# A nanobody against a Vibrionales GNAT family N-acetyltransferase

A phenylalanine on a strand of this GNAT family N-acetyltransferase from Vibrionales offers a partner both a ring to lean on and a backbone to hydrogen bond with. Acidic residues flank it, and a helix lies alongside. The structures and binding outcomes described here are all computed, with no affinity measurements behind them.

Target sequence: MLKIKIDLHKEEISWVTEIRQLNSDILHRHILPKLQHHSYLIDFEFNERESIGTIVSGNGNTLGHFTLL

Starting nanobody: QVQLVETGGGLVQPGGSLRLSCAASGFYFGIHDMGWARQVPGKGLEWVSYISSAGNPYYQSSVKGRFTISRDNAKSTVYLQMNSLKPEDTAVYYCARIKAGPSPEDIVQAAAYWGQGTQVTVSS

Predicted structure:
Amino acid sequence: MLKIKIDLHKEEISWVTEIRQLNSDILHRHILPKLQHHSYLIDFEFNERESIGTIVSGNGNTLGHFTLL
Amino acid sequence: QVQLVETGGGLVQPGGSLRLSCAASGFYFGIHDMGWARQVPGKGLEWVSYISSAGNPYYQSSVKGRFTISRDNAKSTVYLQMNSLKPEDTAVYYCARIKAGPSPEDIVQAAAYWGQGTQVTVSS
Repeated sequence: MLKIKIDLHKEEISWVTEIRQLNSDILHRHILPKLQHHSYLIDFEFNERESIGTIVSGNGNTLGHFTLL
Repeated sequence: QVQLVETGGGLVQPGGSLRLSCAASGFYFGIHDMGWARQVPGKGLEWVSYISSAGNPYYQSSVKGRFTISRDNAKSTVYLQMNSLKPEDTAVYYCARIKAGPSPEDIVQAAAYWGQGTQVTVSS
């Protein structure tokens, strides 16, 4: 199990959760229900060296970030 | 920078087989969903197949049972095994990195990055 911290900027929330794998399906499942707007495509970028990821809207705007703990 | 490079296209007779490869670089491959779309001459882009980051495959009805998508995260590569090829499968095939979203039918709209394409021609 991996622990991740997720921070959503506009929603002003952060939480920690445990996930089996770092993949977009699992991240999407944890993040989408907490987004304020109707479900749109989101993308992820992950910097393996720093263990930090960015959550990006379909328009390219940064929605938040996640960190492997 | 994100790069997707397709290989394995070519000319094949009806009923034949081809295996397409998509070599990915410039991003953490294992986190992303990946897919194949095709451009049939005179038509728009249509989705062919999609494989989730967890390895779950999905297929357009016209290719289901004939095509198999797979991925090798250690090699950052997606494959499309195409069997029982038909003339209507003739197209330029593109690899894509797919944004996360609620509906697989929107995969063309969900593509974040595209490869250059590889030509598949099925002709007697």

Numbering is sequential along each chain rather than by an antibody scheme. Each variant is built on and compared with the template, the best design so far, which is initially the starting nanobody.

## S to A at position 53 and R to I at position 97

When you put both replacements into the binder, predicted affinity falls. In the template, S53 of CDR2 rests against target N23 and hydrogen bonds to the S24 backbone, while R97 of CDR3 forms salt bridges with target D43 and E45. The new side chains cannot make these polar bonds, but the variant has no reliable pose and the effects cannot be separated.

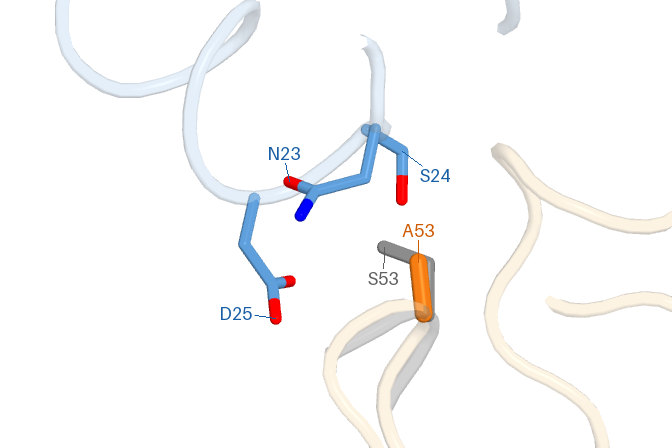
S to A at position 53, laid onto the template's pose, with the old side chain gray, the new one orange and target N23, S24 and D25 blue. Only one of the repeated predictions is pictured each time, with dashes for its possible hydrogen bonds; the description keeps to bonds found in a majority of the models.

## K to W at position 99

In this model, tryptophan at 99 appears to leave the binder worse at binding. K99 of CDR3 lies along target L41, D43 and G58, hydrogen bonding to the G58 backbone. The variant's placement is uncertain, but a bulky, neutral ring plausibly suits this acidic spot less than a flexible cation.

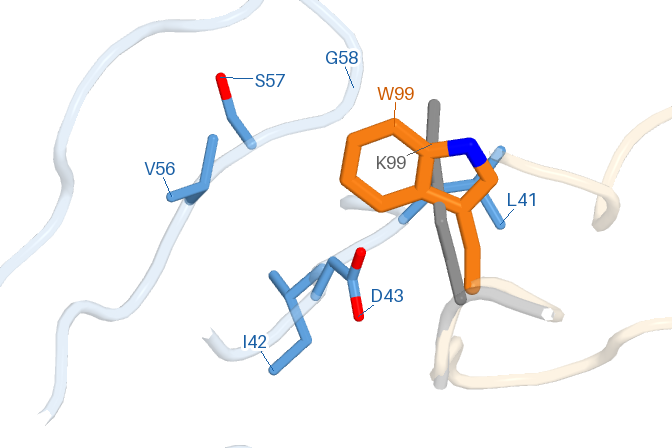
K to W at position 99, beside target L41, D43 and G58.

## I to V at position 31

The complex bearing valine at 31 is predicted to be looser than the template's. I31 of CDR1 nestles against target N23, L27 and F44, and its backbone hydrogen bonds with S24. No dependable pose emerges for valine, which is a carbon shorter and may underfill the space.

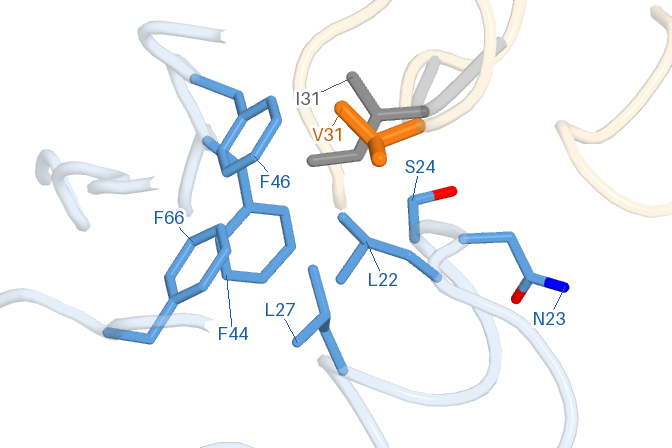
I to V at position 31, among target N23, S24, L27 and F44.

## Y to H at position 28 and A to N at position 100

The predicted effect of this pair is unfavorable for binding. Binder Y28, in CDR1, lies against target F46 and E48. A100, in CDR3, fits against target H28 and I42 and pairs backbones with I42. Both replacements add polarity at packing sites, but with the complex unresolved, neither can be singled out.

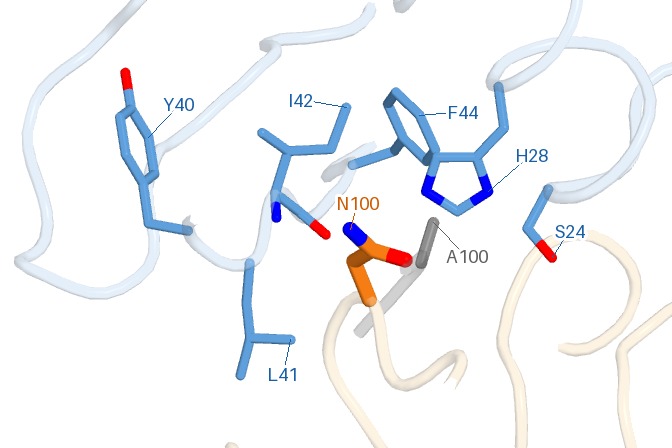
A to N at position 100, near target H28, I42 and F44.

## Y to S at position 50

When you put serine at 50, predicted affinity holds, and the template stays. Y50 of CDR2 only grazes target D25, and serine makes no lasting contact. Binder K99 also loses its packing against target L41, so neither contact seems decisive here.

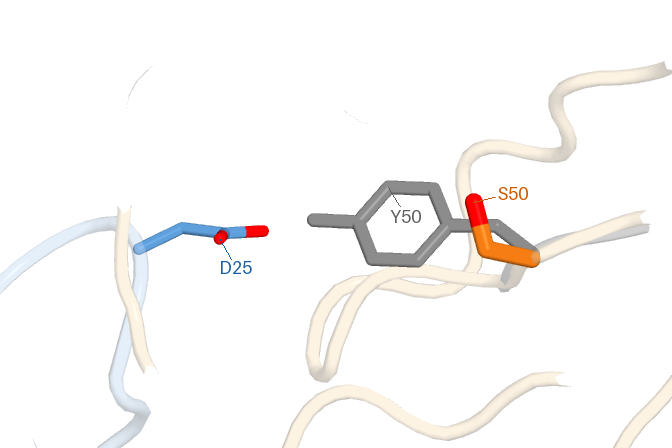
Y to S at position 50, near target D25.

## S to Y at position 53

Tyrosine at 53 appears, in the model, to make a poorer binder. The small serine sits close against target N23 and the S24 backbone. A large ring may crowd the start of the target's helix, although there is no trustworthy pose to confirm it.

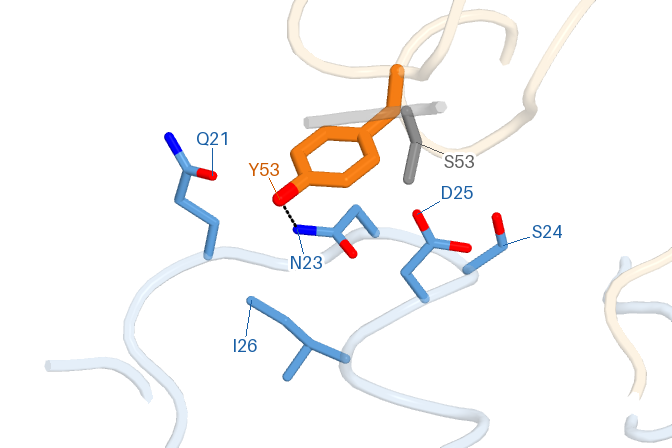
S to Y at position 53, beside target N23, S24 and D25.

## Y to F at position 28

The modelled complex with phenylalanine at 28 is likely no different in strength, so the template keeps tyrosine. Either ring lies against target F46 and E48, suggesting that the hydroxyl is dispensable. Binder K99 again slips from target L41 without evident cost.

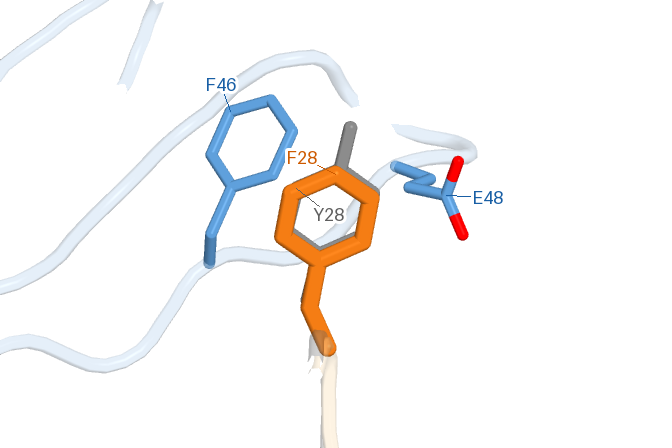
Y to F at position 28, with target F46 and E48.

## I to Q at position 31 and R to H at position 97

For these replacements together, the computed effect is unfavorable. Glutamine puts an amide where isoleucine meets target L27 and F44, and the shorter, mostly neutral histidine is ill suited to bridging target D43 and E45. Either could be responsible, and the variant cannot be placed with confidence.

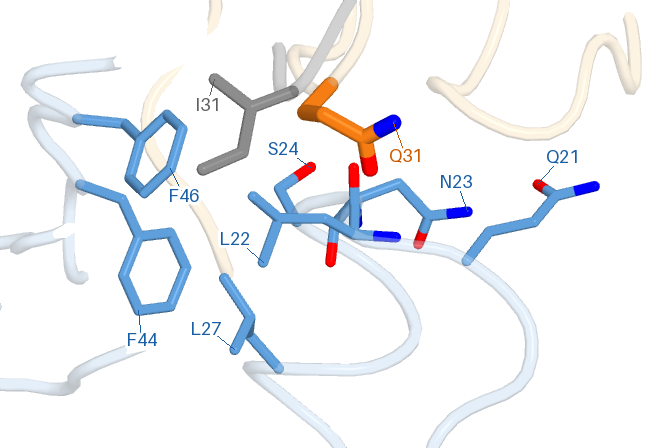
I to Q at position 31, laid onto the template's pose among target N23, S24, L27 and F44.

## Y to K at position 28

When you put lysine at 28, affinity is expected to fall. Lysine could in principle pair with target E48, but it lacks the flat face that tyrosine presents to F46. The new contacts are uncertain; the inference is that charge does not make up for the ring.

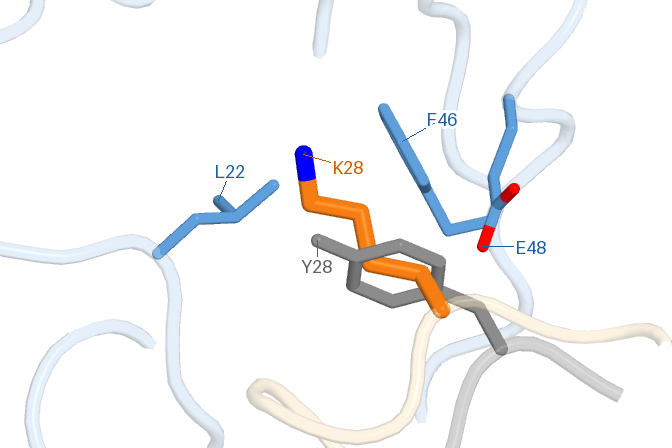
Y to K at position 28, near target L22, F46 and E48.

## S to R at position 52 and K to R at position 99

In this model, the two arginines appear to leave the binder far better at binding, and both enter the template. In CDR2, the hydrogen bond from S52 to target D25 becomes a salt bridge from R52. In CDR3, R99 lies along target L41 and D43, without lysine's hydrogen bond to G58. Elsewhere, binder A100 shifts its packing from target I42 to S24, and binder D33 loses its hydrogen bond to S24.

The salt bridge is an attractive explanation, since a cation could also ease the repulsion between target D25 and nearby binder D33. The replacements arrive together, however, so the credit belongs to the pair.

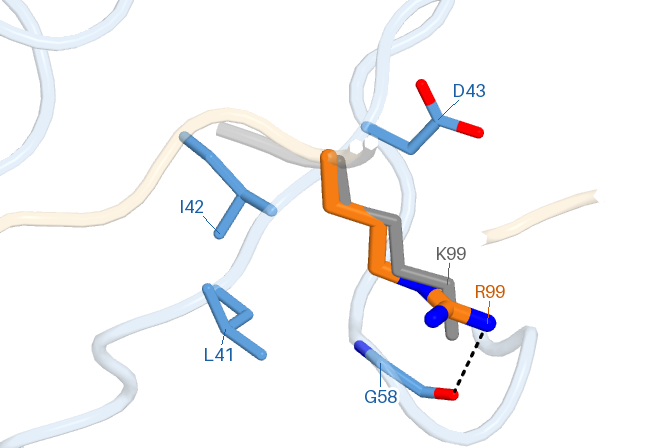
K to R at position 99, beside target L41, I42, D43 and G58.

## P to G at position 102

The complex bearing glycine at 102 is predicted to be tighter, and this variant becomes the template. The CDR3 proline brushes target Y40 and L41, and glycine brushes only L41, so contacts do not explain the gain. Removing proline's backbone restraint may let the loop settle more comfortably.

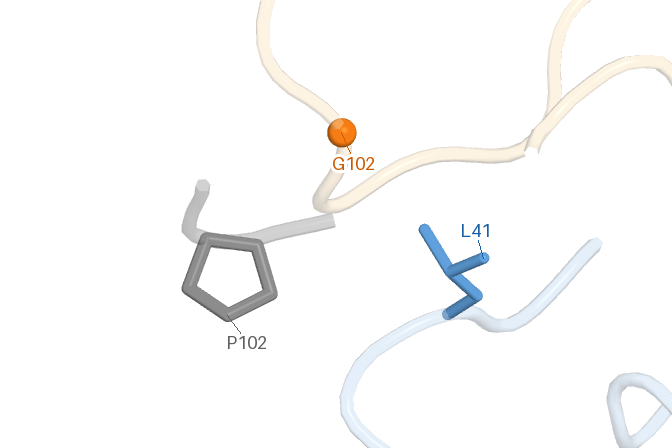
P to G at position 102, with the old binder laid onto the new pose near target L41.

## F to K at position 27

The predicted effect of lysine at 27 is strongly unfavorable. F27 of CDR1 only skims target E45, while lysine skims E45 and F46, and binder A100 gains packing against target F44. None of this accounts for the loss. The phenylalanine may instead support the shape of CDR1.

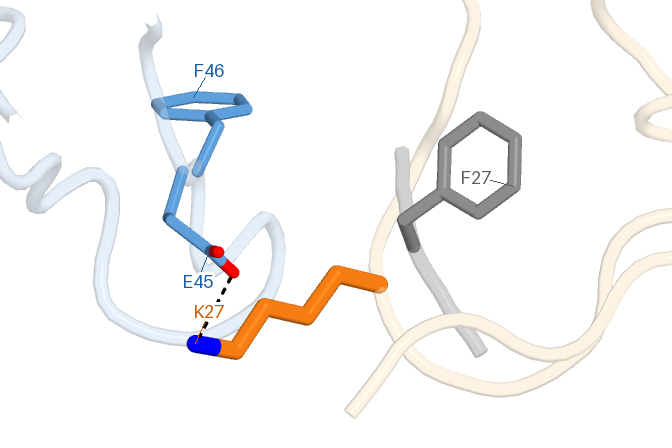
F to K at position 27, near target E45 and F46.

## A to I at position 54

When you put isoleucine at 54, computed affinity holds, and the template keeps alanine. This CDR2 position has only glancing contact with target Q21, and the larger side chain adds an equally light touch on N23, as befits the rim of an interface.

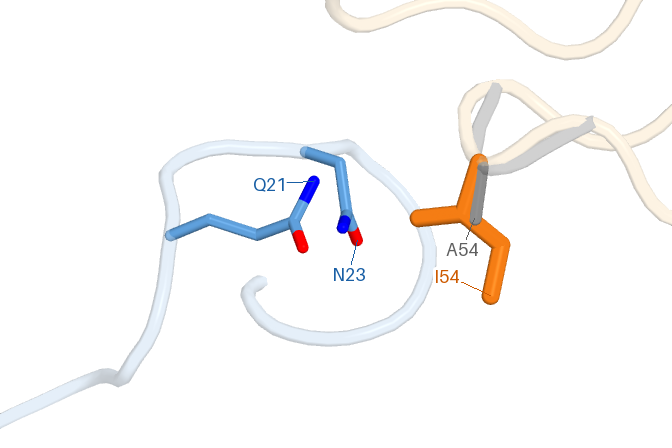
A to I at position 54, near target Q21 and N23.

## Y to I at position 28

As modelled, isoleucine at 28 leaves the binder far worse at binding. It still meets target F46 and E48, but binder H32 loses its hydrogen bond to the backbone of target F44. A branched aliphatic side chain may seat CDR1 differently from a flat ring.

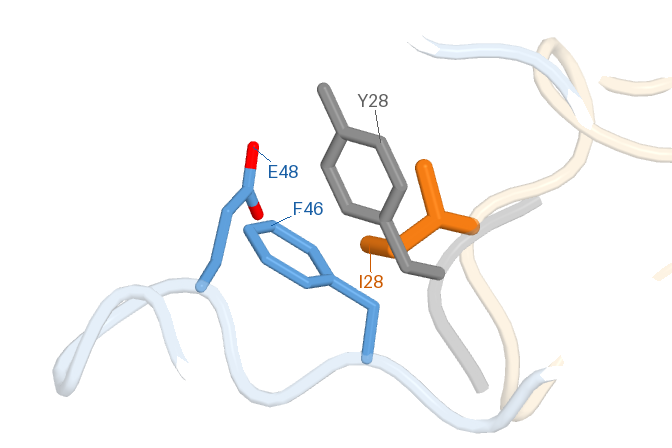
Y to I at position 28, with target F46 and E48.

## S to A at position 53

The complex with alanine at 53 is expected to be tighter, and the replacement joins the template. In the preceding design, S53 no longer hydrogen bonds to target S24 and only grazes N23 and D25, whereas alanine sits against N23. Shedding a hydroxyl that lacks a target partner plausibly helps. This casts suspicion on R to I at position 97 in the first variant, though the templates differ.

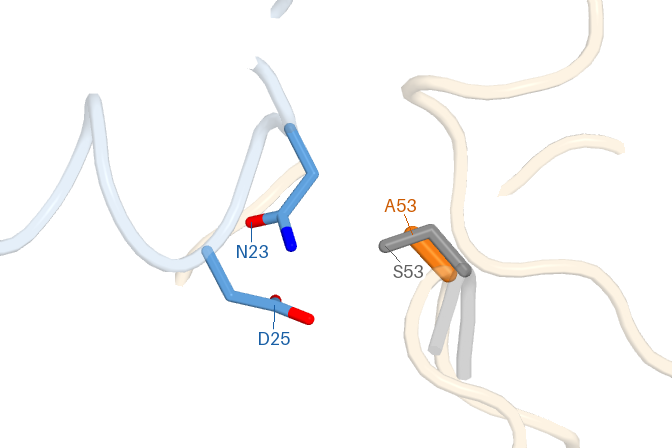
S to A at position 53, beside target N23 and D25.

## I to W at position 31 and G to P at position 101

The computed effect of this pair is strongly unfavorable. Binder I31 now lies against target L22 and N23 and keeps its backbone bonds to S24, while G101 of CDR3 lightly meets target H28, Y40 and L41. Tryptophan may overfill its site, or proline may distort the loop. No credible pose is available to distinguish these explanations.

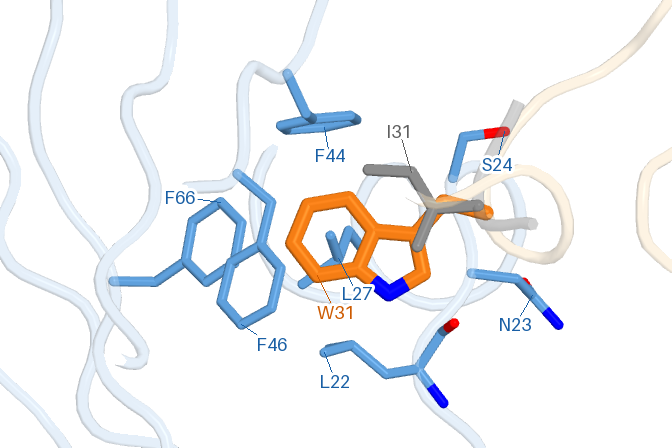
I to W at position 31, among target L22, N23, S24 and F44.

## The resulting design

The best design carries S to R at position 52, S to A at position 53, K to R at position 99 and P to G at position 102. It is predicted to bind far better than the starting nanobody, with a confidently modelled interface.

Final sequence: QVQLVETGGGLVQPGGSLRLSCAASGFYFGIHDMGWARQVPGKGLEWVSYIRAAGNPYYQSSVKGRFTISRDNAKSTVYLQMNSLKPEDTAVYYCARIRAGGSPEDIVQAAAYWGQGTQVTVSS

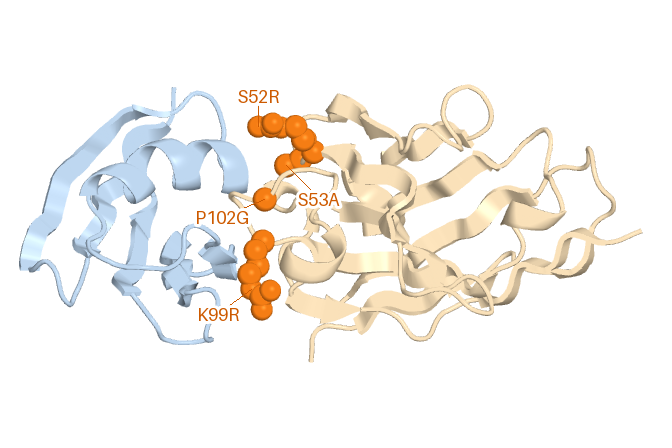
The whole final complex, with the target pale blue, the binder pale orange and the side chains that differ from the start as orange spheres.

## What this target wants from a binder

The predictions favor positive side chains facing the target's acids: binder R52 at D25, R97 at D43 and E45, and R99 along L41, D43 and G58. Hydrogen bonds to the target's backbone complete the fit, joining binder I31 to S24, H32 to F44 and A100 to I42. Binder D33 remains near the like charge of target D25, and its replacement is untested.

In CDR1, they favor phenylalanine at 27, tyrosine or phenylalanine at 28, and isoleucine at 31. Small residues suit the other loops, with alanine at 53 and glycine at 102, while positions 50 and 54 tolerate the replacements tried.

They disfavor losing the ring at 27 or 28, shortening I31, and placing bulky aromatics at 53 or 99. Binder R97, A100 and G101 are prudently kept, although the evidence for each comes only from paired replacements.